Side-chain changes in a nanobody against a DUF4168 domain-containing protein

The target is a DUF4168 domain-containing protein, represented by this sequence: MKKYLLAILFLWVGLNAQEKNDNLIINDLIVLTMPGQMIKSGQIEVSSEQMVRIMEEVQPLMHVNYQAKTNEAFGLEKHVQKLLRQGKSKEDVKAYLDQIAVIKREAIDIKIDAYKAFQAILTPEQWQKYLELSGAKSSQ

The starting nanobody, numbered sequentially rather than by an antibody scheme, is: QVQLQESGGGLVQAGGSLRLSCVASGRLSSDYVMVWFRQAPGKERKFVAAIFDGKAIYAESVKGRFTISRDNAKNTVHLQMNSLKPEDTAVYYCHSYNDLLQEFYWGKGTQVTVSS

Predicted structure:
């Protein structure tokens, strides 16, 4: 899961170079590997009833609600980028930055809701296995 | 980029049938999960059916009436909808994703209206 930024370094990456050590943003620490891949591979075996609940209760939170919030924030970030390229100051873009912060917090809340919903659908044994697969394999 | 295009929606009387199709433009391999969602006016988007790795799953409200199928060679997914009821009235969305690649796509939707 994830696009790597292998092709380019932005200005701040050049200034503070250590992406993995800088991974203190709570959204990156909420590791929710997409359930479909683990279930498809057989690493976690779930019942038909659990799978329907995942598709009804978890997947829309991420693929509809979370995605809508991240798309909205991205649109505002693109606008800020345009204004900064035009030479605008931090003060000129502050209102946009404040909106982006609110939207990103809402996205984090939705991601947490999806995480807890997924946990609630799984048995303790399945949840333990999920944590081992998602947490133990990630250096994120 | 991949674009999903739904077709086959329309107006049908209760008890009737419709067949929806979703054609992907681009490189959707068999590794993508293909999903149908629907959204009734004023409601949240709800799961209808999914197909991945040759397995299909259905929401309880459509089980036995709807059949999802996939033609990987044509990058097409179908939803055969039989025994339609007025509560099936919604915009039907095709959705596709691959969580390893973090690629998520939505179609623009096709209207299905079931009159009593």
């Amino acid at each position: 899961m994830k696009k790597y930024l292998l092709a380019i370094l932005f200005l701040w990456v050049g200034l503070n170079a250590q992406e993995k050590n800088d991974n203190l943003i709570i959204n990156d620490l909420i590791v929710l590997t997409m359930p479909g891949q683990m279930i498809k591979s057989g690493q976690i075996e779930v019942s038909s009833e659990q799978m329907v609940r995942i598709m009804e209760e978890v997947q829309p939170l991420m693929h509809v609600n979370y995605q809508a919030k991240t798309n909205e924030a991205f649109g505002l970030e693109k606008h800020v980028q345009k204004l900064l390229r035009q030479g605008k100051s931090k003060e000129d873009v502050k209102a946009y930055l404040d909106q982006i912060a609110v939207i990103k917090r809402e996205a984090i809340d939705i991601k947490i809701d999806a995480y807890k919903a997924f946990q609630a659908i799984l048995t303790p044994e399945q949840w333990q296995k999920y944590l081992e697969l998602s947490g133990a394999k990630s250096s994120q | 980029q991949v674009q999903l295009q739904e077709s086959g929606g329309g107006l049908v009387q209760a008890g009737g049938s419709l067949r929806l199709s979703c054609v992907a433009s681009g490189r959707l391999s068999s590794d993508y999960v293909m999903v149908w969602f629907r959204q009734a006016p004023g409601k949240e988007r709800k799961f209808v059916a999914a197909i991945f790795d040759g397995k299909a799953i259905y929401a309880e409200s459509v089980k036995g009436r709807f059949t999802i199928s996939r033609d990987n060679a044509k990058n097409t997914v179908h939803l055969q909808m039989n025994s339609l009821k007025p509560e099936d009235t919604a915009v039907y969305y095709c959705h596709s994703y691959n969580d390893l690649l973090q690629e998520f796509y939505w179609g623009k939707g096709t209207q299905v209206t079931v009159s009593s």

All structures and outcomes here are computed predictions, not laboratory measurements.

In the mutant with binder His95 changed to Tyr, the predicted interaction with the target is weakened. His95, in CDR3, lies against target His63 and hydrogen-bonds to it, whereas the mutant cannot be placed reliably on the target. The larger ring probably does not fit the same geometry, and His95 stays.

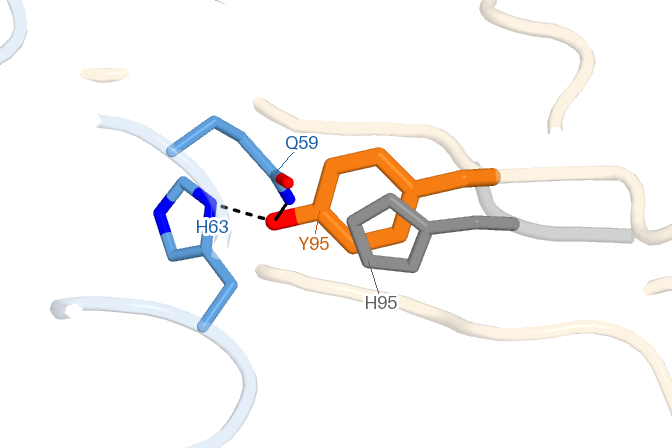
His95 to Tyr, with the old side chain in gray, the new one in orange, and target Gln59 and His63 in blue. Dashes in these pictures mark polar contacts in a single prediction; the text goes by what most predictions agree on, which may be fewer bonds.

The sequence containing Asp99 to Glu, also in CDR3, is predicted to bind more tightly. Both side chains rest on target Met34, but the binder shifts its position. Glutamate keeps the charge and adds a methylene group, and the extra reach may let the loop settle better. This mutant becomes the parent sequence.

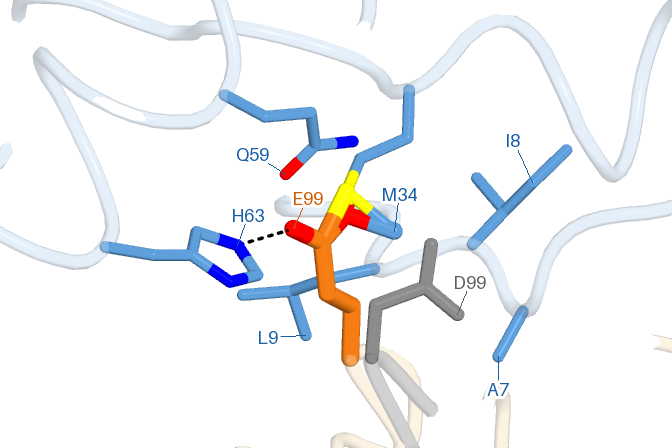
Asp99 to Glu, with the old binder overlaid on the new pose and target residues including Met34, Gln59 and His63.

When Ile57 to Val, Gln102 to Gly and Phe104 to Met are made together, the mutant is expected to outperform the parent sequence. In CDR2, Val57 keeps the isoleucine's contacts with target Met51 and Val52. In CDR3, position 102 has no lasting contact either way, while Met104 lies against target His63 and Gln67, where phenylalanine only grazed Gln67. The binder moves, bringing its Phe37 onto target Val64 and its Val35 off target Met55. Flexible methionine may follow this surface better, but no single mutation can be credited. All three are carried forward.

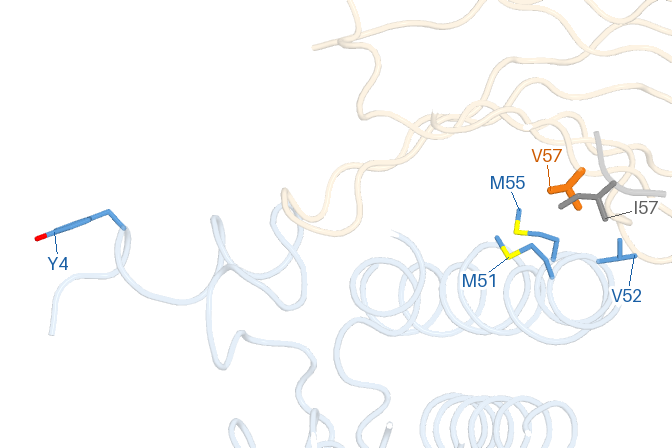
Ile57 to Val, with target Met51, Val52 and Met55.

In the mutant combining Phe52 to Trp, His95 to Asn and Glu99 to Leu, the computed interaction is greatly weakened. In the parent sequence, Phe52 of CDR2 has no steady partner, and His95 bonds to target His63. Glu99 now touches target Met34, Gly36 and Gln37, and hydrogen-bonds to the backbone of Gly36 and Gln37. The mutant yields no dependable structure of the complex and is dropped. Loss of these polar contacts is a plausible cause, though the effects cannot be separated.

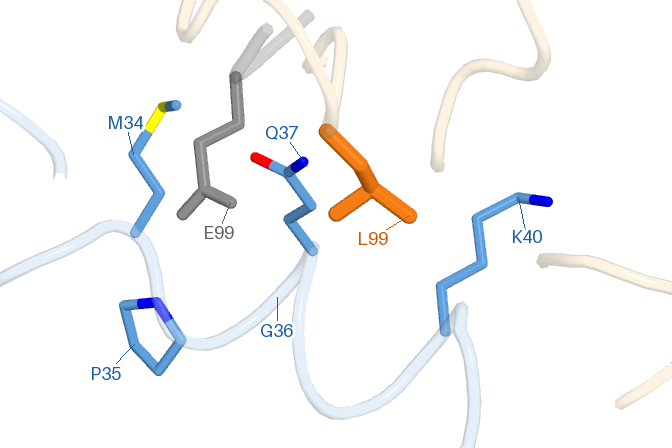
Glu99 to Leu, with target Met34, Gly36 and Gln37.

The sequence containing Phe52 to Tyr, Glu99 to Asp and Leu101 to Ala is modelled as binding more loosely. Tyr52 reaches target Lys40, Asp99 retains only target Met34, and position 101 has no stable contact before or after. As the binder shifts, its Val35 regains target Met55, but its Phe37, Ala59 and Leu100 leave target Val64, Glu56 and Met34, respectively. The lost backbone bonds at position 99 may contribute, and none of the mutations is kept.

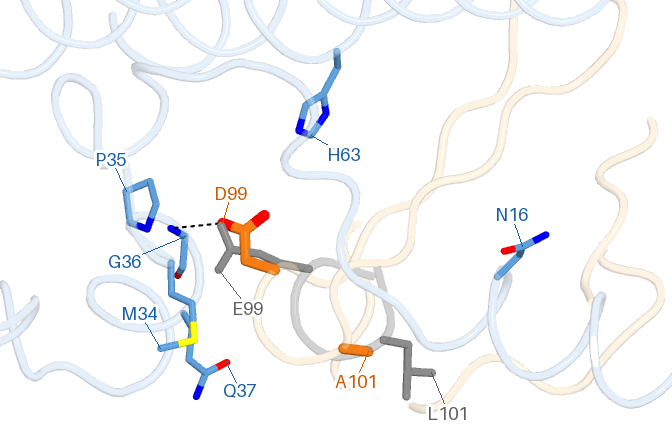
Glu99 to Asp and Leu101 to Ala, with target Met34, Gly36 and Gln37.

If Met104 is changed to Glu, the parent sequence remains the better predicted binder. Glutamate stays against target His63 and hydrogen-bonds to it, but gives up target Gln67. Binder His95 loses its own bond to His63, while binder Tyr97 gains one to target Gln59. The new bonds apparently do not repay the lost contacts and the cost of partly burying a charge.

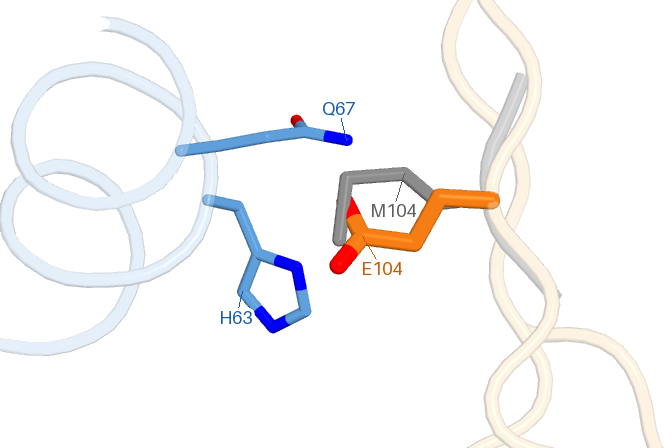
Met104 to Glu, with target His63 and Gln67.

In the Phe52 to Leu mutant, the predicted interaction is roughly preserved. Where phenylalanine had no steady contact, leucine just brushes target Leu6, and a shift in pose gives binder Glu99 a further hydrogen bond to target Gln37. Exchanging these little-used hydrophobic groups seems to matter little, and Phe52 is retained.

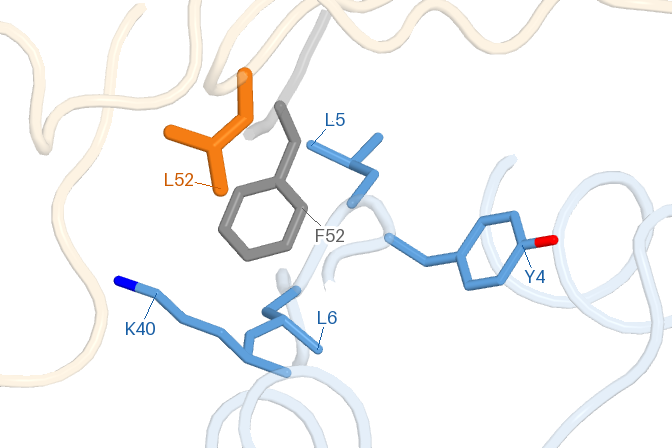
Phe52 to Leu, with target Tyr4, Leu5, Leu6 and Lys40.

The sequence containing Glu99 to Asp alone is predicted to bind more loosely. Aspartate only skims target Trp12, Gly36 and Gln37 and lacks the backbone hydrogen bonds. The pose changes, and binder Leu100 leaves target Met34. Because the charge is the same, the comparison points to side-chain length as the reason for keeping Glu99.

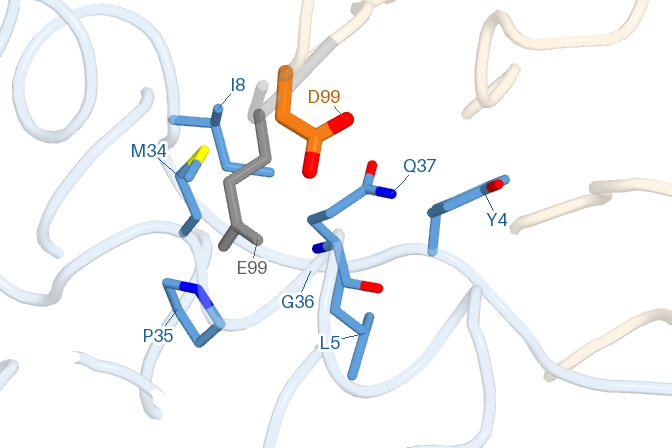
Glu99 to Asp, with target Met34, Pro35, Gly36 and Gln37.

If Tyr97 in CDR3 is changed to Ser, the parent sequence is expected to be much the better binder. The tyrosine lies against target Gln59 and His63, which serine hardly reaches. Binder Phe37 also loses target Val64, and binder Ala59 and Glu60 lose their contacts with target Glu56. The large ring therefore appears both to fill space and to steady other parts of the interface, and it stays.

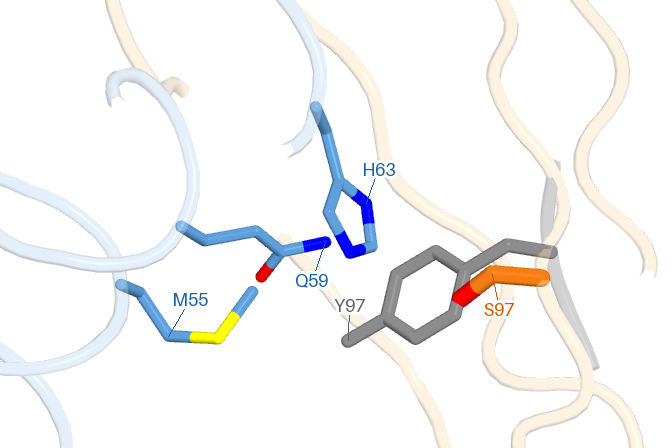
Tyr97 to Ser, with target Met55, Gln59 and His63.

In the Leu100 to Thr mutant, the modelled interaction is about as strong as before. This CDR3 leucine sits against target Met34 and Gln37. The smaller threonine meets them only lightly, and binder Glu99 no longer packs against Gln37. This packing seems to contribute little, and the parent sequence is unchanged.

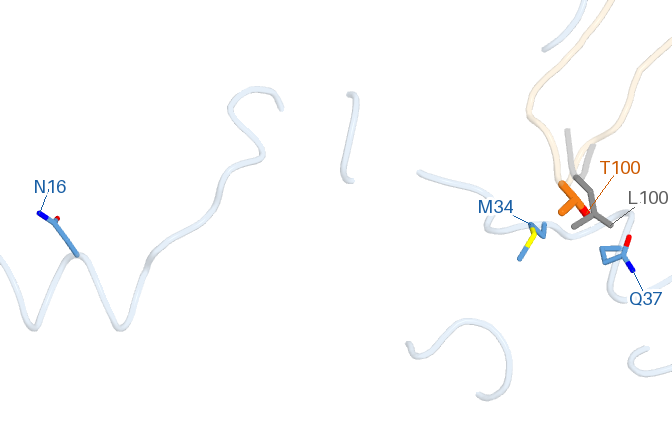
Leu100 to Thr, with target Asn16, Met34 and Gln37.

The sequence containing Phe52 to Val binds with much the same predicted tightness. Valine gains a contact with target Met55 that phenylalanine lacks. Although the two hydrophobic side chains are compatible, the contact brings no evident benefit, and the mutation is not kept.

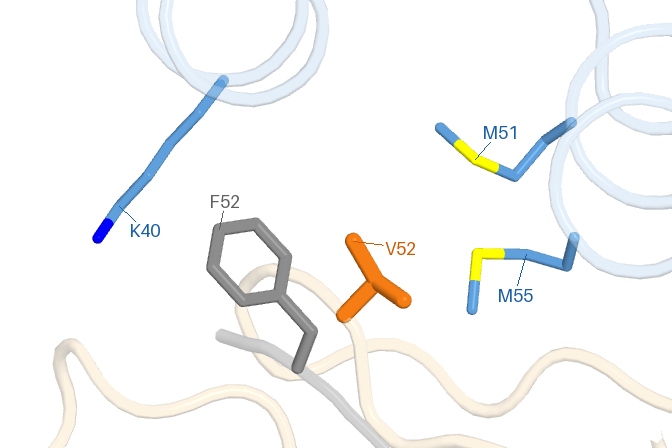
Phe52 to Val, with target Lys40, Met51 and Met55.

If Gly102 is changed to Arg, the mutant approximately matches the parent sequence in computed binding. Neither residue holds a contact with the target, which probably explains why so large a change in size and charge is tolerated. Gly102 remains.

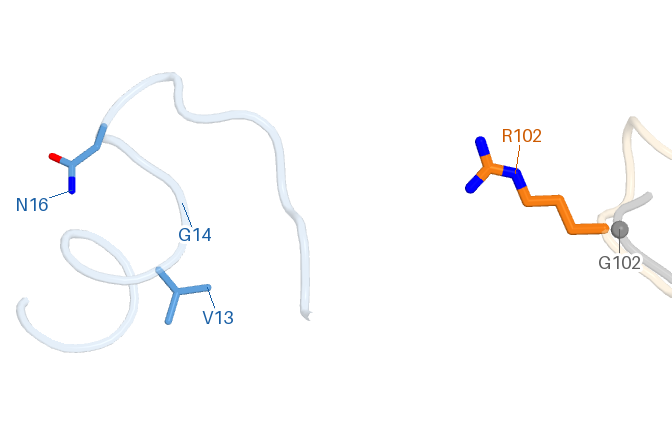
Gly102 to Arg, with target Val13, Gly14 and Asn16.

In the mutant with Phe52 to Tyr alone, the predicted interaction is essentially preserved. The binder shifts and tyrosine comes to rest against target Lys40, but a neutral ring there seems to add little, and it is not adopted. This suggests that Tyr52 was not the main liability when it accompanied Asp99 and Ala101.

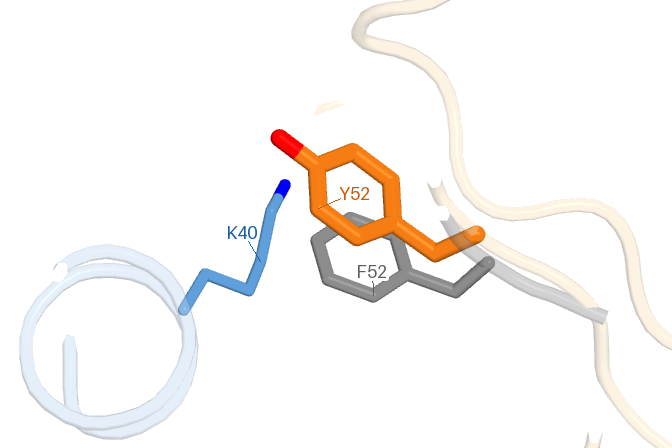
Phe52 to Tyr, with target Lys40.

The sequence containing Val35 to Ile, Glu99 to Leu and Leu100 to Ile is predicted to bind far more loosely. In CDR1, Ile35 presses on target Met55, which valine only grazed. Leu99 touches target Gly36 and Lys40 and bonds through its own backbone to target Gln37, but its side chain cannot accept hydrogen bonds. Ile100 loses target Met34 and scarcely meets Gln37, and binder Ala59 leaves target Glu56. Removal of the Glu99 carboxylate is a likely cause, although this mutant does not isolate it. All three mutations are discarded.

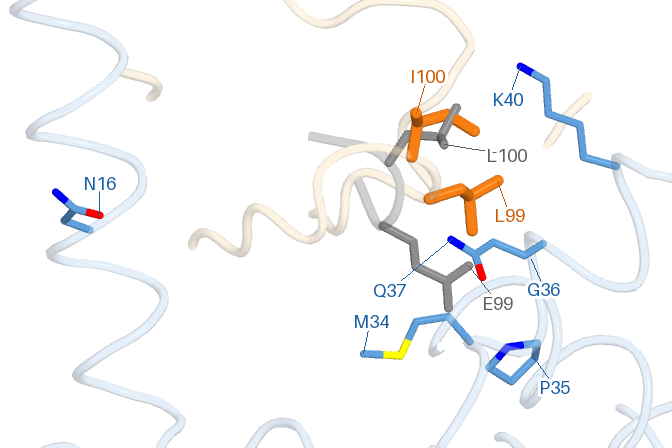
Glu99 to Leu and Leu100 to Ile, with target Met34, Gly36, Gln37 and Lys40.

If Ala59 in CDR2 is changed to Thr, the mutant is expected to bind about as well as the parent sequence. Threonine hydrogen-bonds to target Glu56, which alanine simply rested against. Binder Val35 gains target Met55, and binder His95 bonds to target Gln59. However, binder Phe37 leaves target Val64, and the backbone of binder Glu60 loses its bond to Glu56. Gains and losses appear to cancel, and Ala59 stays.

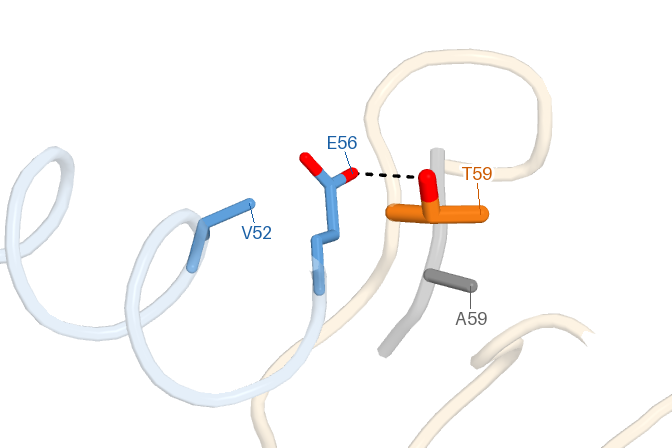
Ala59 to Thr, with target Val52 and Glu56.

In the Phe52 to Asp mutant, the predicted interaction is strengthened. A position without a steady partner now forms a salt bridge with target Lys40. Leucine, valine and tyrosine each made little difference here, even though tyrosine touched the same lysine, so complementary charge is the likely source of the gain. Asp52 joins the parent sequence.

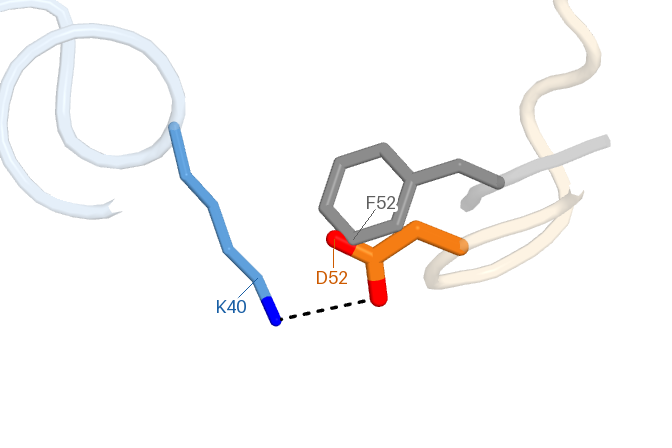
Phe52 to Asp, with target Lys40.

The sequence containing Glu99 to Lys is computed to bind far more loosely. Glutamate fits against target Met34, Gly36 and Gln37, whereas the lysine mutant has no trustworthy pose to inspect. Gly36 and Gln37 lie at the start of a helix, where exposed backbone NH groups generally favor a negative hydrogen-bond acceptor. A positive amine is presumably unsuited to such a site, and Glu99 is retained.

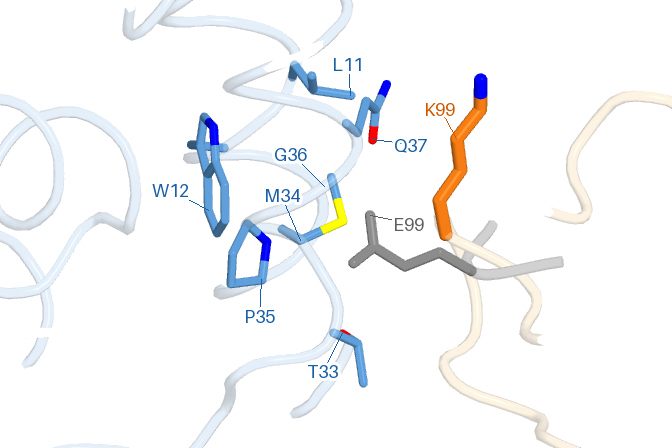
Glu99 to Lys, with target Met34, Pro35, Gly36 and Gln37.

The best design overall carries Phe52 to Asp, Ile57 to Val, Asp99 to Glu, Gln102 to Gly and Phe104 to Met. It is predicted to bind far better than the starting nanobody, and its interface is modelled with confidence.

Its sequence is: QVQLQESGGGLVQAGGSLRLSCVASGRLSSDYVMVWFRQAPGKERKFVAAIDDGKAVYAESVKGRFTISRDNAKNTVHLQMNSLKPEDTAVYYCHSYNELLGEMYWGKGTQVTVSS

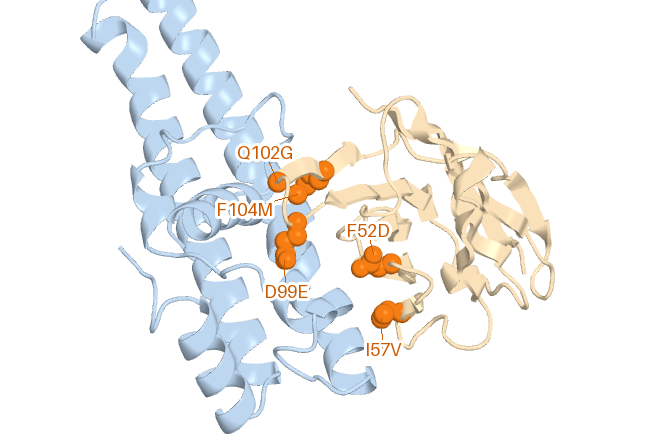
The whole final complex, with the target in pale blue, the binder in pale orange, and side chains that differ from the start as orange spheres.

Against this target, the predictions favor acidic side chains at binder positions 52 and 99. Aspartate at 52 pairs with target Lys40, while position 99 appears to need the length of glutamate to reach the backbone of target Gly36 and Gln37. Around target His63, they favor a hydrogen-bonding histidine at 95, a large ring such as tyrosine at 97, and uncharged methionine over glutamate at 104. Binder Phe37, Phe47, Val57 and Trp106 add largely hydrophobic packing along the helical target surface from Met51 to Gln67, although their individual contributions are untested. Binder positions 59, 100 and 102 tolerate the single substitutions tried.

The changes to avoid in the binder, according to the predictions, are shortening Glu99 or reversing its charge, reducing Tyr97 to serine, enlarging His95 to tyrosine and placing glutamate at 104. Leucine at 99 is also suspect, though it appears only alongside other mutations.